# Side-chain chemistry of a minibinder against ribosomal protein bL9

The site on large ribosomal subunit protein bL9 poses a problem of mixed chemistry: nonpolar side chains, charges of both signs and exposed backbone are spread over helices, strands and loops. A 79-residue helical minibinder must complement this surface while keeping its own fold.

Target sequence: MEVILLESIGKLGKLGDKVSVKGGFGRNYLVPQGKAVPATGDNVARFEERRAELEKAAADKLAAAQARAEQLNDLELSVVAKAGDEGKLFGSIGTRDIADAISGAGIAVEKSEVRLPAGVIRTIGEFDITVQLHPEVSAHLKLIVVAE

Starting binder: GEEDEKEELLRILEEYLDILMRRRGISRERRERIIENVRRFFLRNYDNPETVEMILNFFMGDDDIDEEEFLEWIIERFQ

Predicted starting complex, target first:
């Protein structure tokens, strides 16, 4: 299935690119999410008419992500959790818990934006958290997990 | 950068899987568990170039992979 991208999507392509994708991915993700349109002749012509509007929207999204990153970068957040004698948590802290903690501090973050490369957190300590706000913008903060 | 592109591909995979699992009526708790397991697997193998190619092959190309078989494989492996 050929589609025209309405935004830049990393290795898939840039805004305005005509790319070949799996049919299910195109129909069930890219098109319904407003990230692409089928590459028909009419859609190609309509895309060229809309290019300036789409480029402005992309620039605005990037600028908004940069502003959010400035609020998040070098932030330190503390989370209290129940732990045993060796600092092992009775439960775990995942991306949803971290997103909730950041949002509780007044900065809106979705769990899908939080990155935990080593998986959920199971111990007390200090952890470097990456928040992916935009394909080109990430923020780095410190999460401090302390014993109750 | 290249790290940002890998992270973006993983995010797209997670969003796509969530959509497919919702259409099957899979509960929120199960979807979140499966997605977290998928994320952990690919992050553990993040530096392997085959990992990026594997993710791209789910999205790109002219050959259709059966979307239902793809989802069943994901659920069985990461549930």
């Amino acid at each position: 299935m050929e589609v025209i991208l309405l935004e830049s999507i990393g290795k898939l392509g840039k805004l305005g690119d005509k790319v070949s994708v799996k049919g299910g991915f195109g129909r069930n993700y890219l098109v319904p999410q407003g990230k692409a349109v089928p590459a028909t002749g009419d859609n190609v012509a309509r895309f060229e008419e809309r290019r300036a509007e789409l480029e402005k929207a992309a620039a605005d999204k990037l600028a908004a992500a940069q502003a959010r990153a400035e609020q998040l970068n070098d932030l330190e957040l503390s989370v209290v959790a129940k732990a045993g004698d060796e600092g092992k948590l009775f439960g775990s802290i995942g991306t949803r818990d971290i997103a909730d903690a950041i949002s509780g501090a007044g900065i809106a973050v979705e769990k899908s934006e939080v990155r935990l490369p080593a998986g959920v957190i199971r111990t007390i300590g200090e952890f470097d958290i990456t928040v992916q706000l935009h394909p080109e913008v990430s923020a780095h903060l410190k999460l401090i997990v302390v014993a109750e | 950068g290249e790290e940002d592109e890998k992270e973006e591909l993983l995010r797209i995979l997670e969003e796509y899987l969530d959509i497919l699992m919702r259409r099957r009526g899979i509960s929120r708790e199960r979807r979140e568990r499966i997605i977290e397991n998928v994320r952990r697997f690919f992050l553990r193998n993040y530096d392997n170039p085959e990992t990026v190619e594997m993710i791209l092959n789910f999205f790109m190309g002219d050959d259709d992979i059966d979307e239902e078989e793809f989802l069943e494989w994901i659920i069985e492996r990461f549930q």

All structures and effects described here are model predictions, untested by experiment. Each round mutates the incumbent, the best binder so far, and is judged against it.

## Round 1

Y to R at position 16, with D to F at position 62, sharply reduces predicted target engagement. Y16, in the binder's first helix, lies against target F25 and Y29 and hydrogen-bonds to the F25 backbone, whereas binder D62 only grazes target S20. The variant cannot be placed reliably. Replacing a ring with a charge in an aromatic patch is the likelier cause.

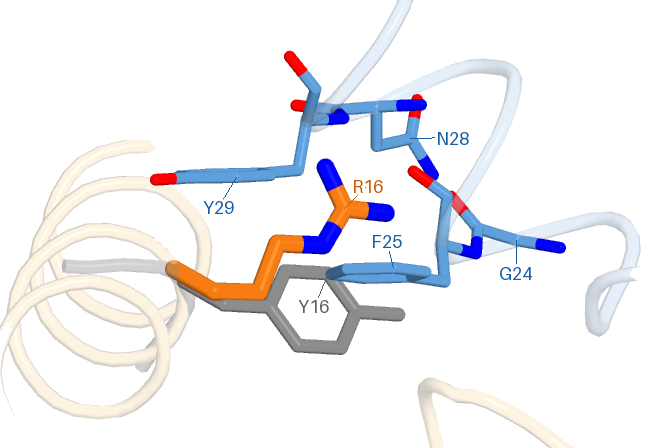
Y to R at position 16, overlaid on the earlier pose near target F25 and Y29, with the old side chain gray, the new one orange and target residues blue. Throughout, dashed lines are the polar contacts of just the one model drawn; the text goes by what most predictions agree on, which may be fewer bonds.

## Round 2

The variant with R to L at position 11 and E to D at position 15 is a weaker predicted binder. Binder L11 removes a positive charge near target R115 but scarcely reaches that residue. Binder D15 still rests on target Y29 but loses the glutamate's hydrogen bond to it, plausibly because aspartate is too short.

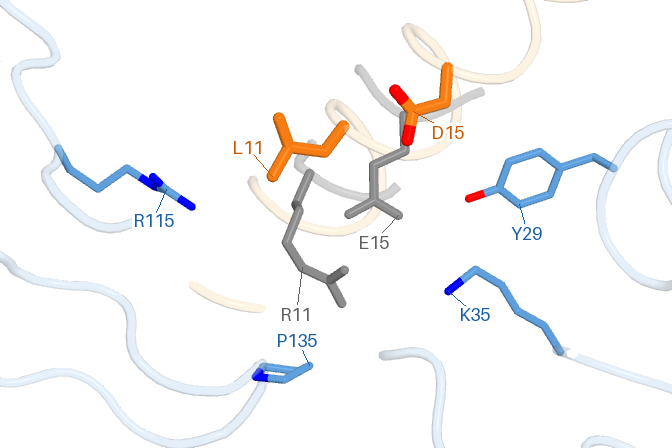
R to L at position 11 and E to D at position 15, with target Y29 and R115.

## Round 3

With L to M at position 43 and G to R at position 61, the design is predicted to bind much less strongly. Binder M43 loses a marginal contact with target P117. Binder G61 pairs backbone to backbone with target S20, while R61 bonds to the target K11 backbone instead, and neighboring contacts rearrange. This loop may need glycine's flexibility.

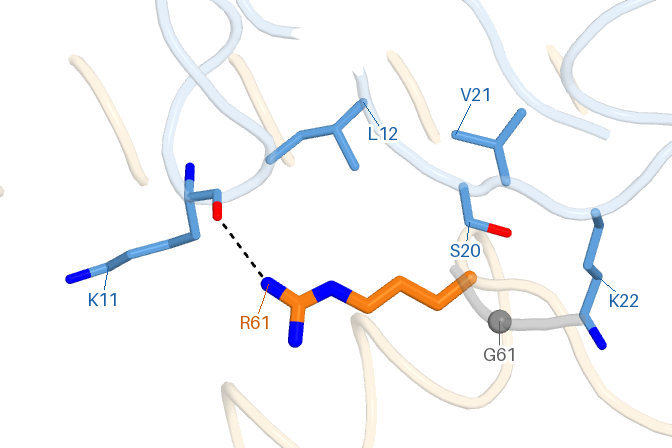
G to R at position 61, with target K11, S20 and K22.

## Round 4

E to Q at position 32, with F to W at position 59, produces weaker predicted binding. Binder position 32 makes no lasting contact either way. W59, in the binder's third helix, retains the phenylalanine's packing on target F25 and backbone bond to K22, but binder V52 leaves target K11. The larger ring may shift this helix.

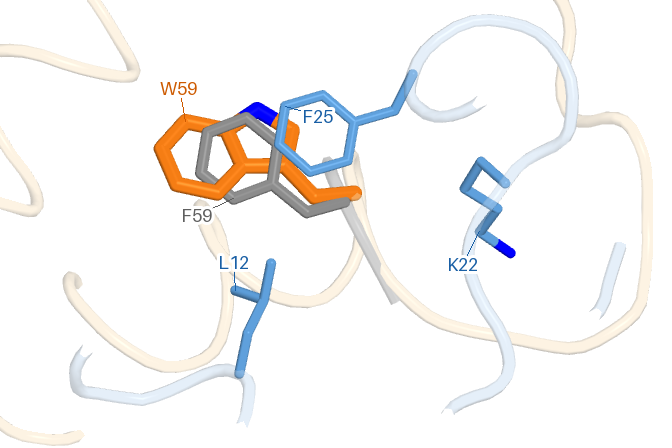
F to W at position 59, with target L12, K22 and F25.

## Round 5

When I to V at position 12 and I to W at position 65 are tried, modelled binding holds about steady, and the incumbent stays. The smaller binder V12 keeps target F25 and Y29 but loses I9. Binder W65 settles against target K22, which isoleucine only brushes. Loss and gain may offset each other.

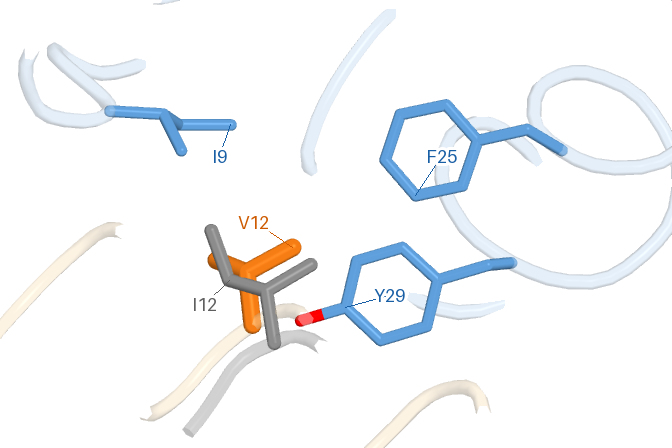
I to V at position 12, with target I9, F25 and Y29.

## Round 6

The predicted affinity conferred by E to D at position 32 and E to H at position 36 roughly equals the incumbent's. Neither position, both in the binder's second helix, holds a contact with the target before or after. The mutations are not kept.

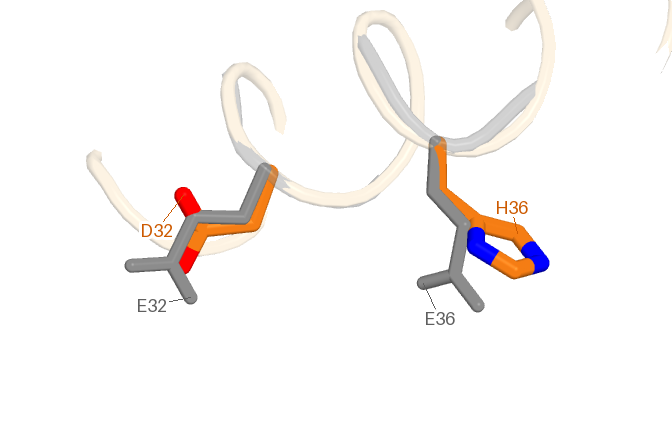
E to D at position 32 and E to H at position 36, with the old binder overlaid on the new pose and no target residue close enough to draw.

## Round 7

D to A at position 4, with E to N at position 8, improves predicted engagement, and both are carried forward. Binder D4 sits at the edge of contact, whereas A4 nestles against target E136, V137 and S138 and bonds through its backbone to Q132. Binder N8 loses target I9 but keeps P135 and the hydrogen bond to the G10 backbone. Binder G1 now pairs with the target E136 backbone, and binder E2 forms a salt bridge with target K11. Shedding bulk and negative charge near target E136 probably lets the helix seat more closely.

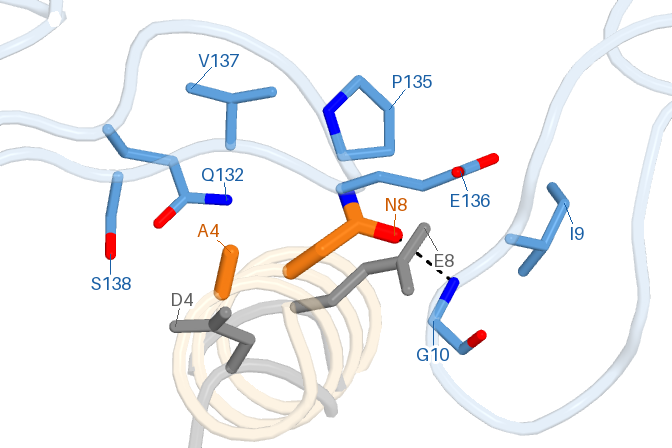
D to A at position 4 and E to N at position 8, with target G10, Q132 and P135 through S138.

## Round 8

The variant with E to D at position 2 and E to L at position 5 is a stronger predicted binder and becomes the incumbent. Binder D2 preserves the salt bridge to target K11. Binder E5 lies near the like-charged target E136; L5 packs against it instead, retaining the contact with G10 and the backbone bond to P135. Relief of repulsion is a reasonable explanation.

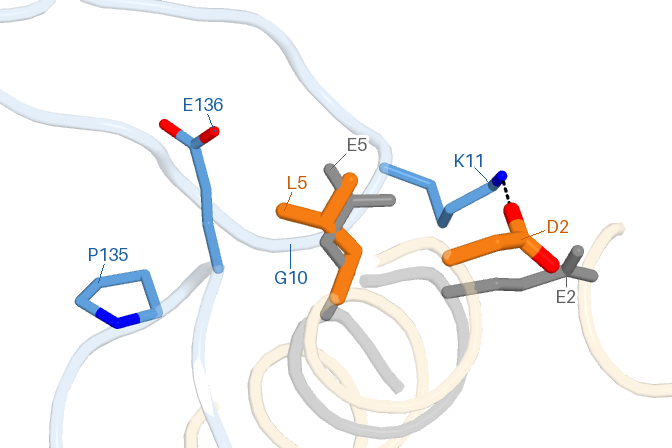
E to L at position 5 and E to D at position 2, with target G10, K11, P135 and E136.

## Round 9

With A to F at position 4 and F to W at position 58, the design is expected to bind far less strongly. Binder position 58 only skims target K22 with either ring. Binder F4 touches target P135 and E136 but gives up Q132, V137 and S138, and the bonds made by binder G1, D2 and L5 disappear. The ring appears to pry the helix end away.

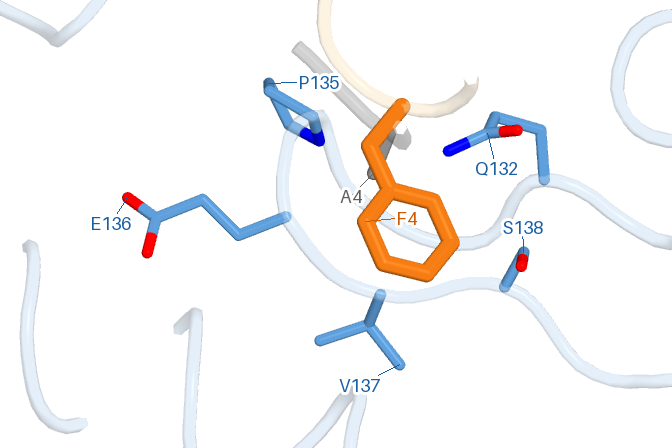
A to F at position 4, with target Q132 and P135 through S138.

## Round 10

Y to Q at position 16, with L to A at position 43, produces much weaker predicted binding. No dependable pose emerges. Glutamine cannot offer a ring to target F25 and Y29, and alanine shortens a side chain that now rests on target P117. Either loss could contribute.

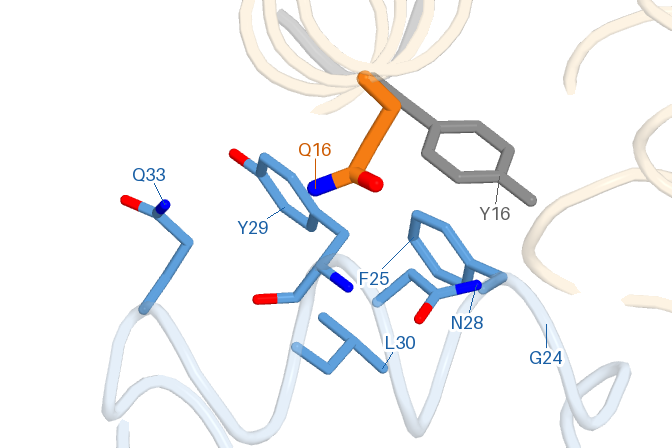
Y to Q at position 16, overlaid on the earlier pose near target F25 and Y29.

## Round 11

When R to E at position 28 and F to L at position 59 are tried, modelled binding drops. Binder position 28 has no stable contact with either charge. In this incumbent, F59 spans target L12 and F25; L59 keeps F25 and the backbone bond to K22 but loses L12. Together with round 4, this suggests that phenylalanine fits this position best of the three.

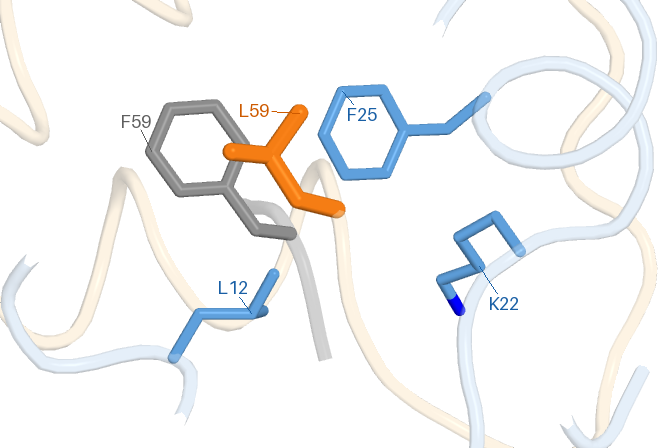
F to L at position 59, with target L12, K22 and F25.

## Round 12

The predicted affinity conferred by G to P at position 1 and R to Q at position 11 exceeds the incumbent's, and both are retained. Binder P1 forfeits the backbone bond to target E136. Binder Q11 loses arginine's hydrogen bond to the target S112 backbone but stays against R115 without repelling it. Binder E3 gains a hydrogen bond to target H140, and binder L9 and E36 meet target G10 and G119, respectively. Charge relief may help, but leucine also removes the charge in round 2, so glutamine's continued contact or the partner mutations may matter too.

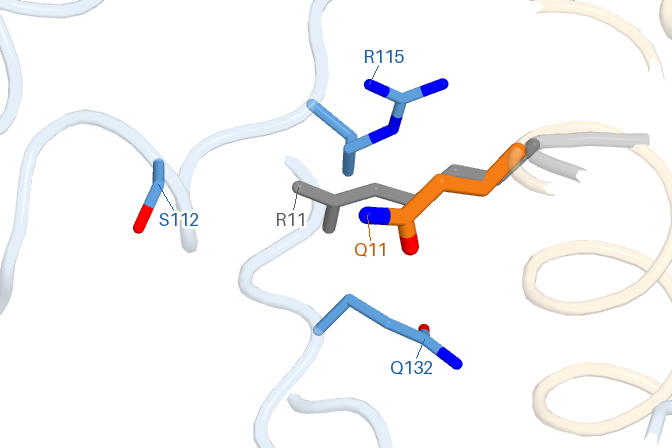
R to Q at position 11, with target S112, R115 and Q132.

## Round 13

E to D at position 3, with E to F at position 67, reduces predicted engagement. The shorter binder D3 no longer reaches target H140. F67, in the binder's fourth helix, still covers target G24 but cannot replace the glutamate's hydrogen bond to N28. Either missing bond could explain the decline.

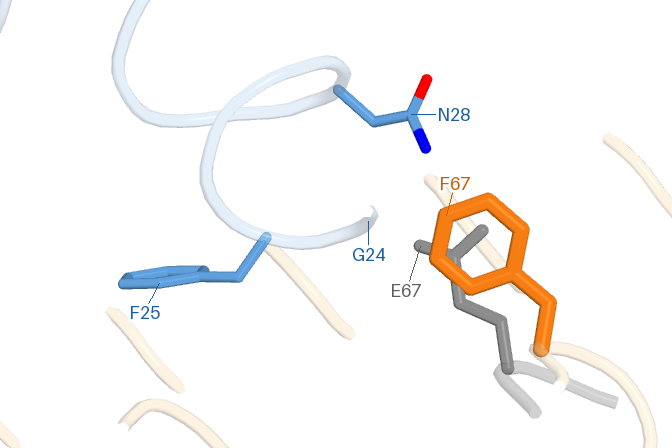
E to F at position 67, with target G24, F25 and N28.

## Round 14

The variant with A to V at position 4 and Y to K at position 16 is a far weaker predicted binder. Its placement on the target is unresolved. Branched valine may crowd target E136 through S138, while lysine removes the aromatic partner of target F25 and Y29.

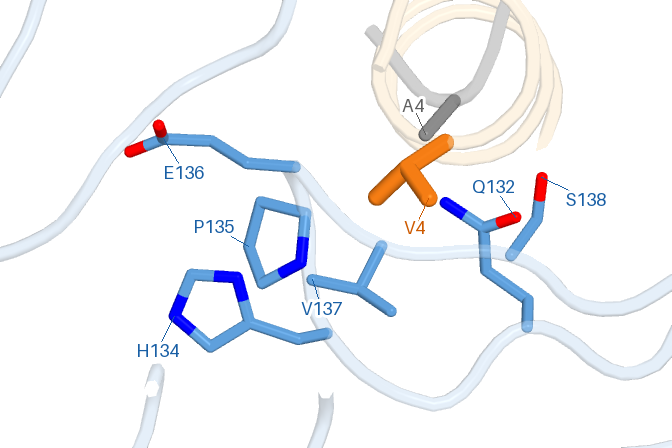
A to V at position 4, overlaid on the earlier pose near target Q132 and H134 through S138.

## Round 15

With D to N at position 2 and E to R at position 67, the design is predicted to bind less strongly. Neutral binder N2 loses the salt bridge to target K11. Binder R67 loses the bond to target N28 and only brushes G24 and the positively charged K22. Both sites seem to prefer an acid.

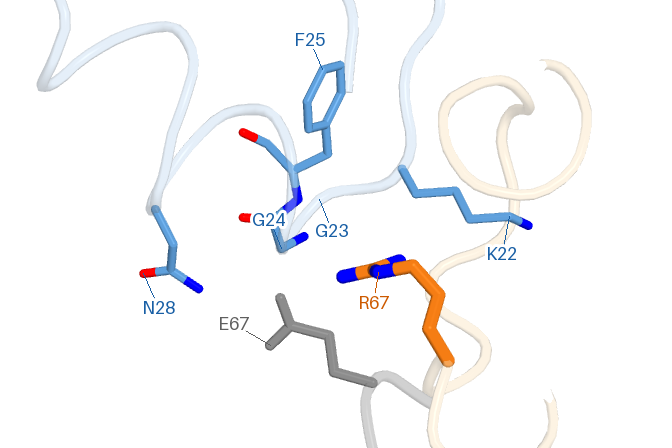
E to R at position 67, with target K22, G24 and N28.

## Round 16

A to S at position 4, with D to L at position 63, produces much weaker predicted binding. Binder S4 adds hydrogen bonds to target Q132, S138 and nearby backbone, but binder L63 abandons the salt bridge to target K22. Binder E3, L5 and L9 also lose contacts. The lost salt bridge, or the cost of stripping water from serine, may outweigh the new bonds.

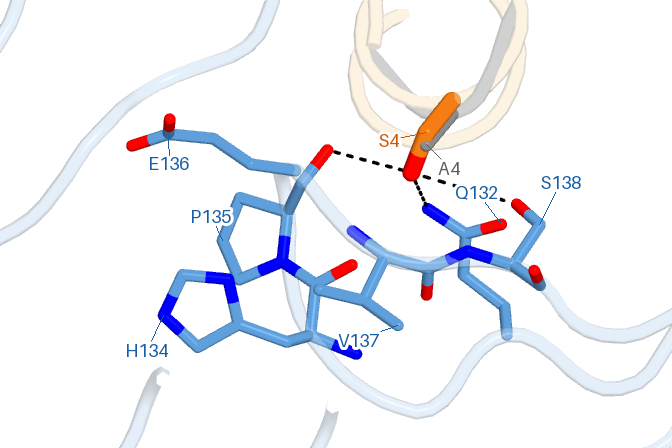
A to S at position 4, with target Q132 and H134 through S138.

## Round 17

When N to Y at position 8 and L to P at position 43 are tried, modelled binding drops steeply. Binder Y8 trades the hydrogen bond to the target G10 backbone for bonds to target E7 and K35, while binder D2, E3 and L5 lose contacts. Binder P43 leaves target P117 and may distort the second helix, since proline cannot donate a backbone hydrogen bond.

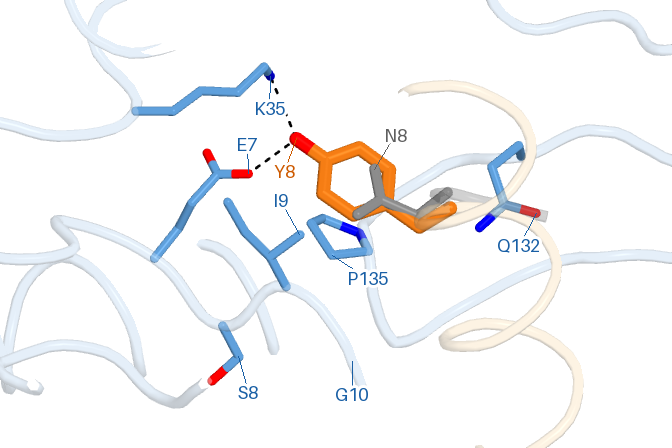
N to Y at position 8, with target E7, G10, K35 and P135.

## The final design

The best design is that of round 12, which also carries the mutations of rounds 7 and 8. It is predicted to bind far better than the start, with a confidently modelled interface.

Final binder: PDEALKENLLQILEEYLDILMRRRGISRERRERIIENVRRFFLRNYDNPETVEMILNFFMGDDDIDEEEFLEWIIERFQ

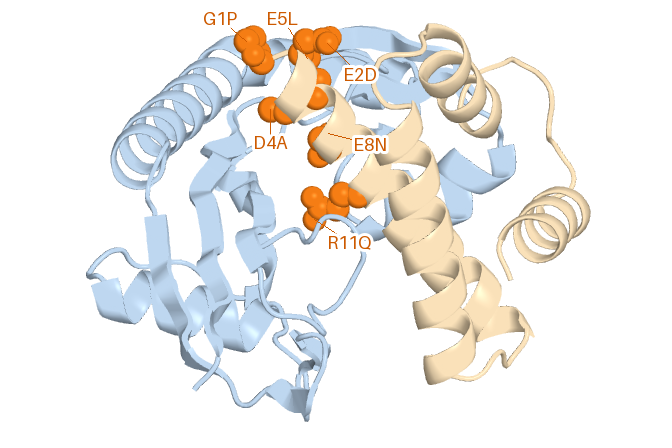
The final complex, with the target pale blue, the binder pale orange and side chains that differ from the start as orange spheres.

## What this target wants

Because mutations come in pairs, preferences at single positions are inferences. The predictions favor a nonpolar center, with binder I12, Y16 and F59 against target F25 and its neighbors I9, L12 and Y29. At the start of the first helix, where the gains arise, they favor small A4 against target E136 through S138, nonpolar L5 beside E136, compact N8 at the G10 backbone and neutral Q11 against R115.

Around these, they favor acids long enough to reach their partners: binder D2 to target K11, E3 to H140, E15 to Y29, D63 to K22 and E67 to N28. Binder G61 and L43 appear worth keeping. The predictions disfavor losing the ring at position 16, adding bulk at positions 4, 8 or 61, and placing like charges beside target E136 or R115. Extra hydrogen bonds alone do not ensure better predicted binding.